The surface this nanobody covers on large ribosomal subunit protein uL22 is mostly helical. It runs from an exposed phenylalanine and methionine, across a polar stretch rich in asparagine, to a cluster of acidic side chains.

Target sequence: MTVVTRRRHLDQSKTAYAKAAALKTSPQKLGLVVDLIKGMDINQAFMQLQFSKKRIAREVSKVLNSAVSNAENNHNLDIDRLFVSEVLVGKAFTLKRFHARARGRAGKIFKPFSKMTIFVSERG

Starting nanobody: EVQLVESGGGLVQPGGSLRLSCAASGFIFFVRIMSWVRQAPGKGLEWVATIDVFIWEIYYVDSVKGRFTISRDNAKKSLYLQMNSLRAEDTAVYYCARTRRVKNPEYFLEKIDHRGQGTLVTVSS

Predicted complex (target, then binder):
């Protein structure tokens, strides 16, 4: 569910963003990774993600890279002054699968997918 | 101010090796995509290699794959190009370059925002 989100404390002229529509992880697990990088300068945020052992951290880095690329190329922001100003995490959808089990009973398997938007802003 | 200073060029025989270095200053080195580009005598710029540590990606032009290795040392703010199995067509002035963040290698040359003065590599018998 994509909704245009108004961020009342973000200066739109100094902010860029990028979205991921379907990340294969629960919103709760994604939120734990995201909370590490909120408010960090982008160099510190990328370093945290680079050293994370979580598989999803690589996907978060790709989204952050897209936001930084947008900031530099489309908004002409100074990459040396960028920080992660906000990250939105939400539920995208959940796949419900039947898996046949021994002795004829089916089990349900749930595979959650999350959506995420990363905002980067120029400090000061 | 942004400065990029290349070194390590010289004369080498075909099949030989050289290691180029680039010292960077005046910007936060770790966050930047860094590239090597080259210009053969009488030719235009050619992109050679790019390293982006943010997404764990390294890219090479096809003609140098398997022979050249790009690397960087963020603590020393230095970029390197190890060139092995050199050929006559590798003769060029090699430039260290800072590249705007793009995802697609076809834009790396277009998105250079700073480059150094270059270091000459001559591959000749």
């Amino acid at each position: 569910m994509t909704v245009v989100t108004r961020r009342r404390h973000l200066d739109q002229s100094k902010t860029a963003y990028a979205k991921a529509a379907a990340l294969k992880t629960s919103p709760q697990k994604l939120g734990l990774v995201v909370d590490l990088i909120k408010g960090m300068d982008i160099n510190q945020a990328f370093m945290q993600l680079q050293f994370s052992k979580k598989r999803i951290a690589r996907e978060v880095s790709k989204v952050l890279n897209s936001a930084v690329s947008n900031a530099e190329n489309n908004h002409n922001l100074d990459i040396d002054r960028l920080f992660v100003s906000e990250v939105l995490v939400g539920k995208a959808f959940t796949l419900k699968r039947f898996h046949a089990r021994a002795r004829g009973r089916a089990g349900k398997i749930f595979k959650p997918f999350s959506k995420m938007t990363i905002f980067v802003s120029e400090r000061g | 101010e942004v400065q990029l200073v290349e070194s390590g060029g010289g004369l080498v025989q075909p099949g030989g090796s050289l290691r180029l270095s680039c010292a960077a200053s005046g910007f936060i080195f770790f966050v930047r995509i860094m590239s090597w580009v080259r210009q053969a005598p009488g030719k235009g710029l050619e992109w050679v290699a790019t390293i982006d540590v943010f997404i764990w990606e390294i890219y090479y032009v096809d003609s140098v794959k398997g022979r050249f290795t790009i690397s960087r040392d963020n603590a020393k703010k230095s970029l390197y190009l190890q060139m092995n199995s050199l050929r006559a067509e590798d003769t060029a002035v090699y430039y260290c370059a800072r590249t705007r963040r793009v995802k697609n290698p076809e834009y790396f040359l277009e998105k250079i925002d700073h480059r150094g003065q270059g270091t000459l590599v001559t591959v000749s018998s």

Residues are numbered sequentially along each chain, not by an antibody scheme. However reasonable they look, all the structures and outcomes here are computed predictions, not measurements.

Problem: The starting nanobody is our working design. What happens if we change its phenylalanine 27 to glycine, phenylalanine 54 to tyrosine and arginine 101 to threonine? Phe27 grazes target Asp80, and Phe54 rests on target Phe46. Arg101 hydrogen-bonds to target Asn65 and, through its backbone, to Ser69, Glu72 and Asn73.

Solution: The mutant is inferior by the score and cannot be placed reliably on the target. Disturbed hydrogen bonds may contribute, but the three mutations cannot be judged separately.

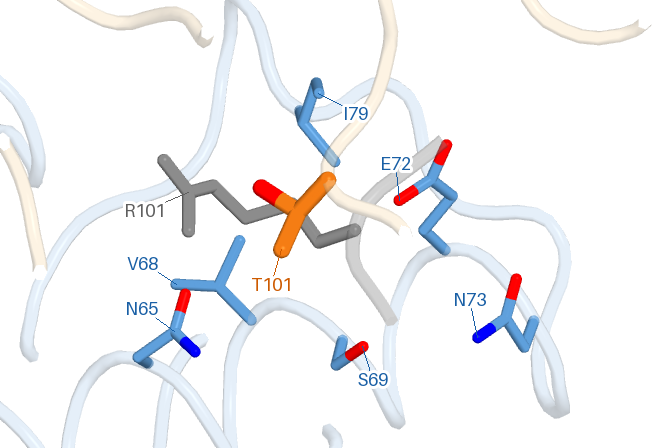
Arginine 101 to threonine near target Asn65, Ser69, Glu72 and Asn73, with the old side chain gray, the new one orange and target residues blue. Here and below, any dashes link polar atoms that lie close in one sampled model; the text goes by what most predictions agree on, which may be fewer bonds.

Problem: In the CDR1 loop, Arg32 forms salt bridges with target Glu72 and Asp80 and leans on Ile79. How does arginine 32 to tryptophan fare?

Solution: By the model, this mutant is less likely to bind, and its position is uncertain. A neutral ring probably cannot replace a positive charge between acidic groups.

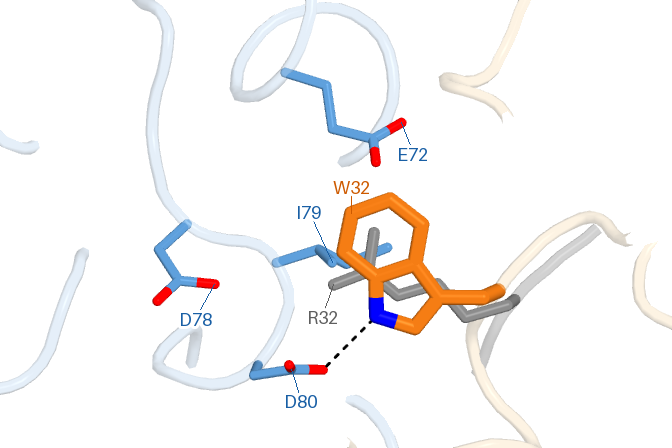
Arginine 32 to tryptophan, with target Glu72, Asp78, Ile79 and Asp80.

Problem: In CDR2, Ile55 lies against target Lys62 and Asn65. What follows from isoleucine 55 to methionine?

Solution: The mutant is superior by the score and becomes the working design. Met55 keeps both contacts and adds target Ser61, suggesting that a longer, flexible side chain settles better along this helix.

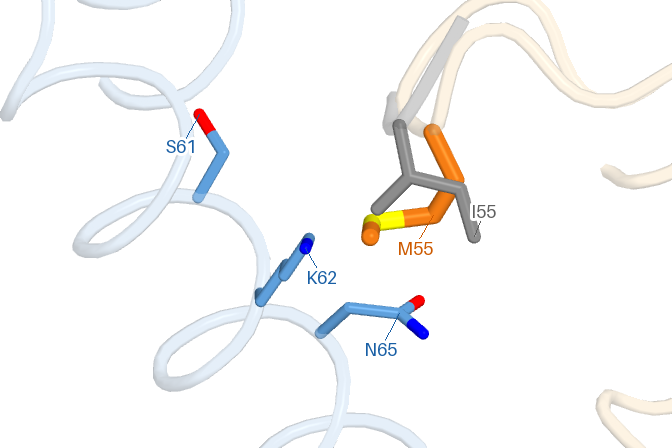
Isoleucine 55 to methionine, with target Ser61, Lys62 and Asn65.

Problem: Suppose we combine phenylalanine 54 to tryptophan, methionine 55 to serine and arginine 100 to glutamine. Phe54 touches target Phe46 and Ser61, Met55 lies along the helix, and Arg100 in CDR3 rests on target Glu72 and hydrogen-bonds to its backbone. What would you expect?

Solution: This mutant is far less likely to bind, by the model, and no dependable pose emerges. Crowding at 54, lost packing at 55 or lost charge at 100 could each contribute.

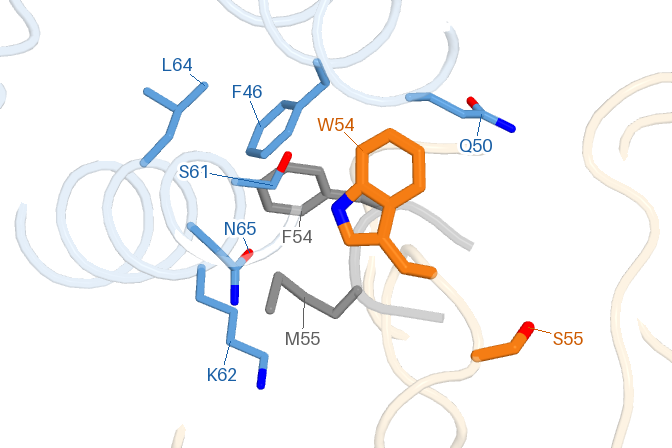
Phenylalanine 54 to tryptophan and methionine 55 to serine, with target Phe46, Ser61, Lys62 and Asn65.

Problem: Binder Met55 touches target Ser61, Asn65 and the positively charged Lys62. What does methionine 55 to glutamate do?

Solution: The result is inferior by the score. Glu55 holds no lasting contact, even with the lysine, so this spot seems to reward nonpolar packing over an opposite charge.

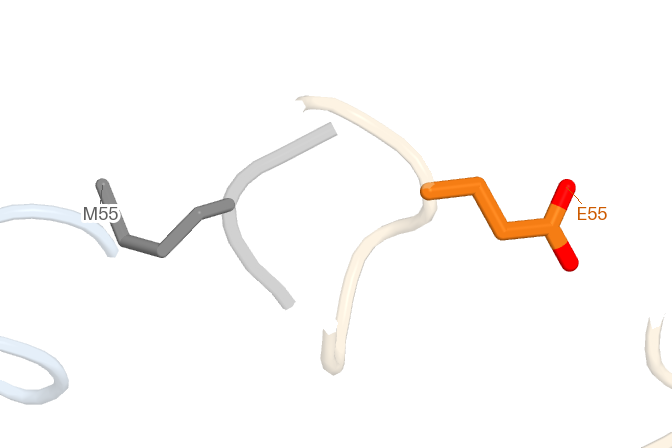
Methionine 55 to glutamate, with the old binder laid onto the new pose and no target residue close enough to draw.

Problem: Binder Ile28 sits against target Asn43 and Asp80. How about isoleucine 28 to glutamate?

Solution: The two designs are about level by the score, and Ile28 stays. Glu28 hydrogen-bonds to Asn43 and still touches Asp80, while binder Met55 loses target Ser61. Gain and loss may cancel.

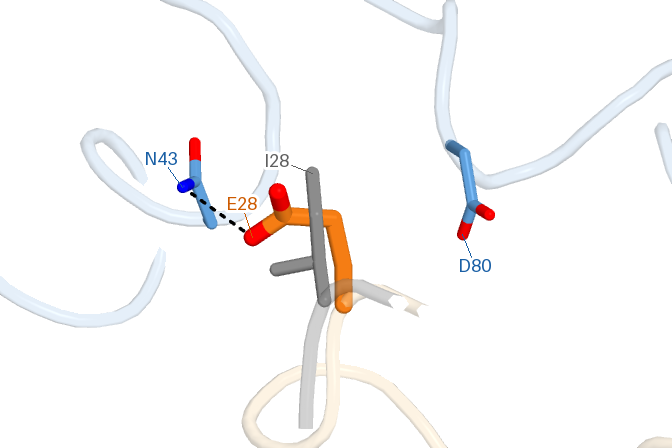
Isoleucine 28 to glutamate, with target Asn43 and Asp80.

Problem: Binder Arg100 meets target Glu72 through packing and a hydrogen bond to its backbone. What comes of arginine 100 to tyrosine?

Solution: By the score, the mutant is far inferior. It has no trustworthy placement, perhaps because a large, rigid, neutral ring fits poorly beside this glutamate.

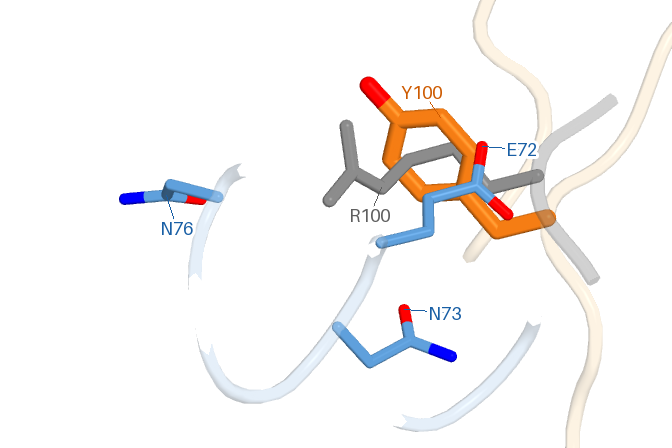
Arginine 100 to tyrosine, with target Glu72, Asn73 and Asn76.

Problem: Consider phenylalanine 30 to alanine, arginine 32 to serine and phenylalanine 54 to tyrosine. Phe30 covers target Phe46, Met47 and Gln50, Arg32 pairs with target Glu72 and Asp80, and Phe54 touches target Phe46 and Ser61. Which way does this go?

Solution: The model makes this mutant far less likely to bind and leaves its pose unresolved. Losing both a packing ring and the salt bridges is a plausible cause, though no mutation is isolated.

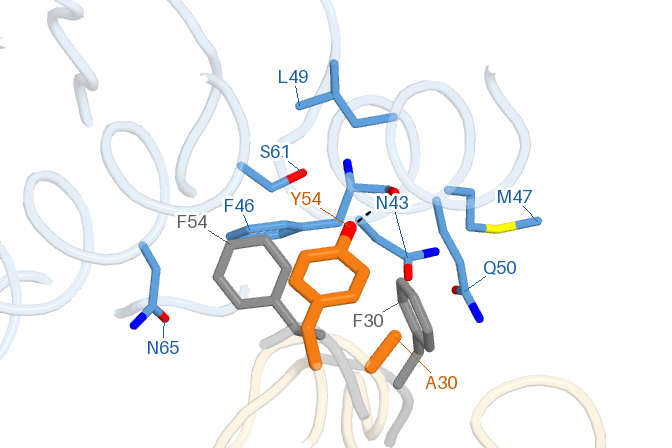
Phenylalanine 54 to tyrosine and phenylalanine 30 to alanine, with target Phe46, Met47, Gln50 and Ser61.

Problem: Return to binder Arg100, lying against target Glu72. What about arginine 100 to histidine?

Solution: The mutant is about as likely to bind, by the model, and the working design keeps arginine. His100 still rests on Glu72 and hydrogen-bonds to target Asn73. Histidine is usually neutral, so a well-fitting polar group may matter more here than a full charge.

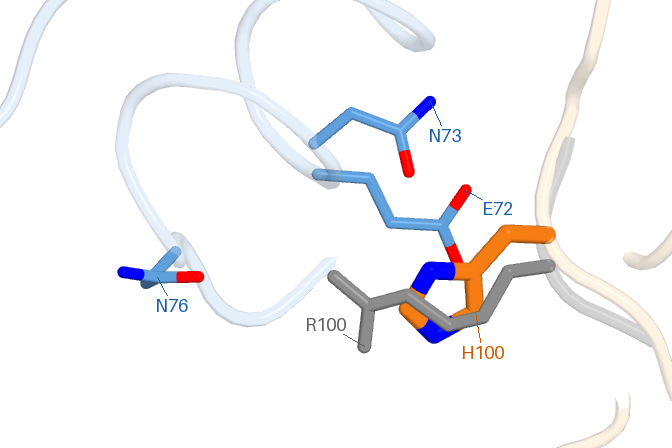
Arginine 100 to histidine, with target Glu72, Asn73 and Asn76.

Problem: Take phenylalanine 30 to tyrosine, methionine 55 to leucine and arginine 100 to tyrosine. On the target, Phe30 touches Phe46, Met47 and Gln50, Met55 touches Ser61, Lys62 and Asn65, and Arg100 touches Glu72. How does the combination compare?

Solution: It is far inferior by the score, with no reliable pose. Tyr100 alone has a similar effect and could account for this, leaving the other two mutations unjudged.

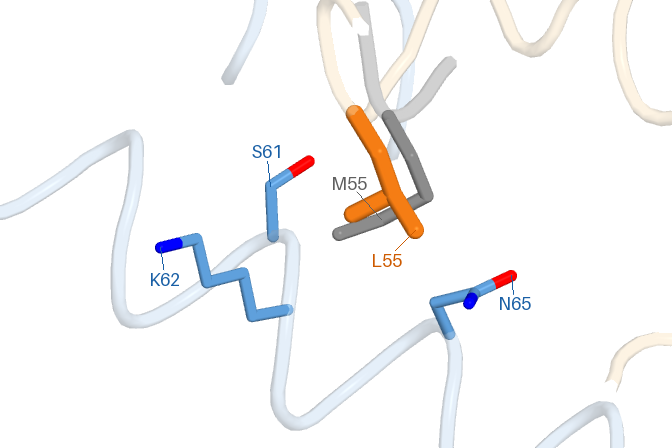
Methionine 55 to leucine, with target Ser61, Lys62 and Asn65.

Problem: Now try phenylalanine 30 to glycine, phenylalanine 54 to isoleucine and arginine 101 to asparagine. Both rings contact target Phe46, while Arg101 lies on target Val68 and Ser69 and hydrogen-bonds to Asn65, Glu72 and Asn73. What is your guess?

Solution: This mutant is more likely to bind, by the model, and all three mutations enter the working design. Gly30 only brushes target Asn43, and Ile54 fits against target Phe46 and Asn65. Asn101 keeps the hydrogen bonds and adds one from its backbone to Ser69, while binder Arg32 gains a salt bridge to target Asp78. Smaller side chains may let the loops seat better, but no single mutation can take the credit.

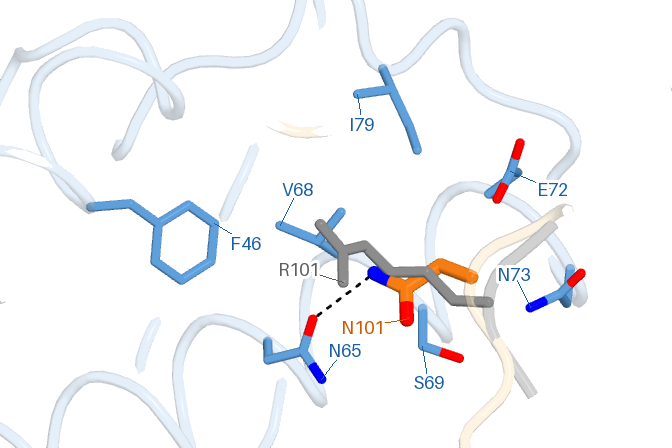
Arginine 101 to asparagine, with target Asn65, Ser69, Glu72 and Asn73.

Problem: Binder Gly30 makes only that glancing contact with target Asn43. What happens with glycine 30 to phenylalanine?

Solution: Superior by the score, this mutant becomes the working design. The restored ring meets target Met47, probably covering nonpolar surface that glycine leaves bare. The previous gain therefore seems to come from position 54, position 101 or both.

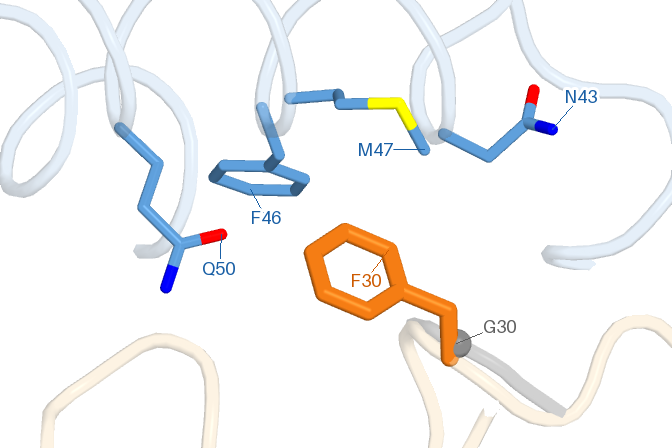
Glycine 30 to phenylalanine, with target Asn43, Phe46, Met47 and Gln50.

Problem: Next door, binder Val31 touches target Asn43. What does valine 31 to proline do?

Solution: By the model, the mutant is more likely to bind, and it is carried forward. Pro31 nestles against target Ile42, Asn43 and Phe46, and binder Phe30 now reaches Phe46 and Gln50. Proline restricts the backbone and may hold CDR1 in a shape that suits this helix.

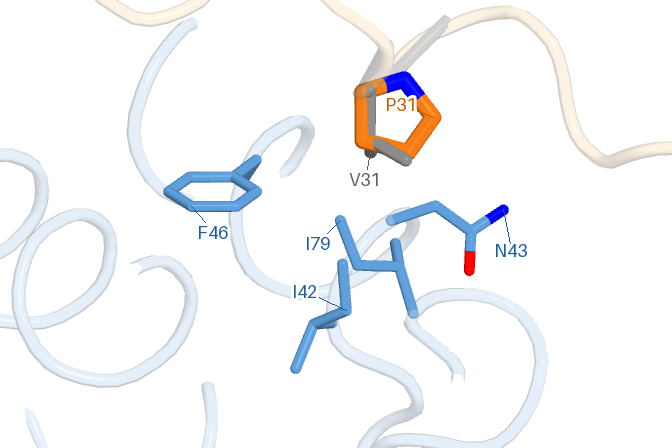
Valine 31 to proline, with target Ile42, Asn43, Phe46 and Ile79.

Problem: What of glycine 26 to arginine, tryptophan 56 to histidine and arginine 100 to serine together? Gly26 skims target Asp80, Trp56 lies on target Arg58, and Arg100 now hydrogen-bonds to target Glu72, Asn73 and Asn76.

Solution: The mutant is far inferior by the score. Arg26 finds no stable partner, His56 only grazes target Gln50 and Arg58, and Ser100 scarcely reaches Glu72 and Asn73. Binder Ile28 also loses a backbone hydrogen bond to target Asp80, Pro31 its contact with Asn43, and Arg32 its bridge to Asp78. The shorter side chains may loosen the whole interface, though their shares are unknown.

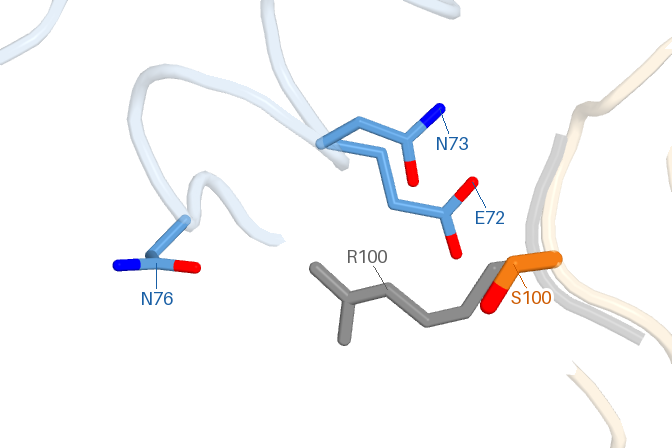
Arginine 100 to serine, with target Glu72, Asn73 and Asn76.

Problem: Binder Phe30 spans target Asn43, Phe46, Met47 and Gln50. How does phenylalanine 30 to valine fare?

Solution: It is far less likely to bind, by the model, and has no convincing pose. Lost packing may be only part of the reason, since an earlier working design manages with glycine here. Branched valine might also sit awkwardly beside Pro31, but the contacts do not settle this.

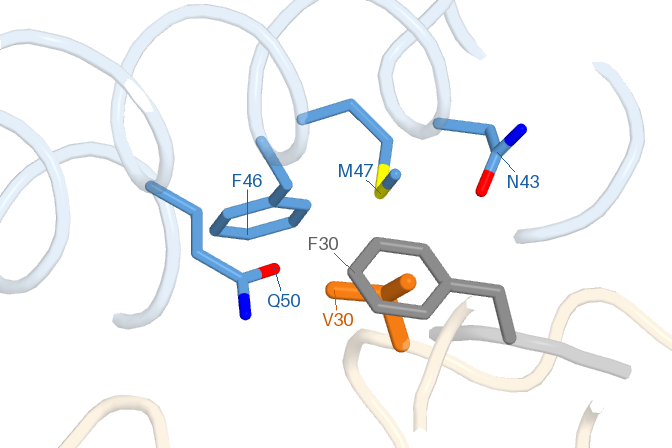
Phenylalanine 30 to valine, with target Asn43, Phe46, Met47 and Gln50.

The best design of the series carries valine 31 to proline, phenylalanine 54 to isoleucine, isoleucine 55 to methionine and arginine 101 to asparagine. It is far superior to the start by the score, and its interface is predicted with confidence.

Final nanobody: EVQLVESGGGLVQPGGSLRLSCAASGFIFFPRIMSWVRQAPGKGLEWVATIDVIMWEIYYVDSVKGRFTISRDNAKKSLYLQMNSLRAEDTAVYYCARTRNVKNPEYFLEKIDHRGQGTLVTVSS

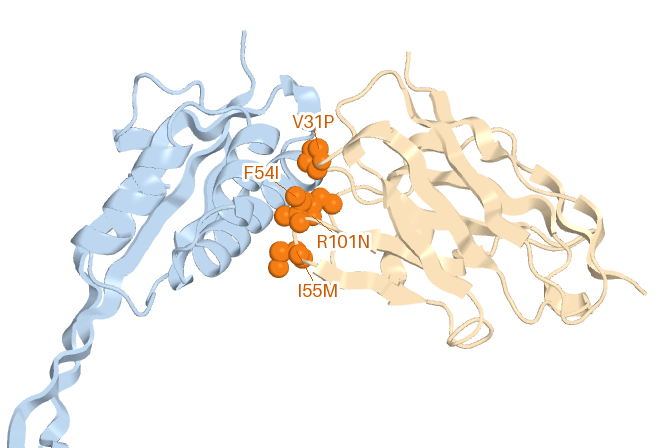
The whole final complex, with the target pale blue, the binder pale orange and the side chains that differ from the start as orange spheres.

So what does this target want from a binder? Around target Phe46 and Met47, the predictions favor close nonpolar packing, with phenylalanine at binder position 30 and proline at 31. Along the neighboring helix they favor flexible methionine at 55. Isoleucine at 54 and hydrogen-bonding asparagine at 101 are supported only together, and Trp56, lying on target Arg58, is never tested alone.

At the acidic end, the predictions favor arginine at binder position 32, bridging target Glu72, Asp78 and Asp80, and a hydrogen-bond donor that fits at 100, either arginine or histidine. Position 28 tolerates isoleucine or glutamate. The clearest things to avoid are valine at 30, tryptophan at 32, glutamate at 55 and tyrosine at 100, each of which lowers the predicted likelihood of binding on its own.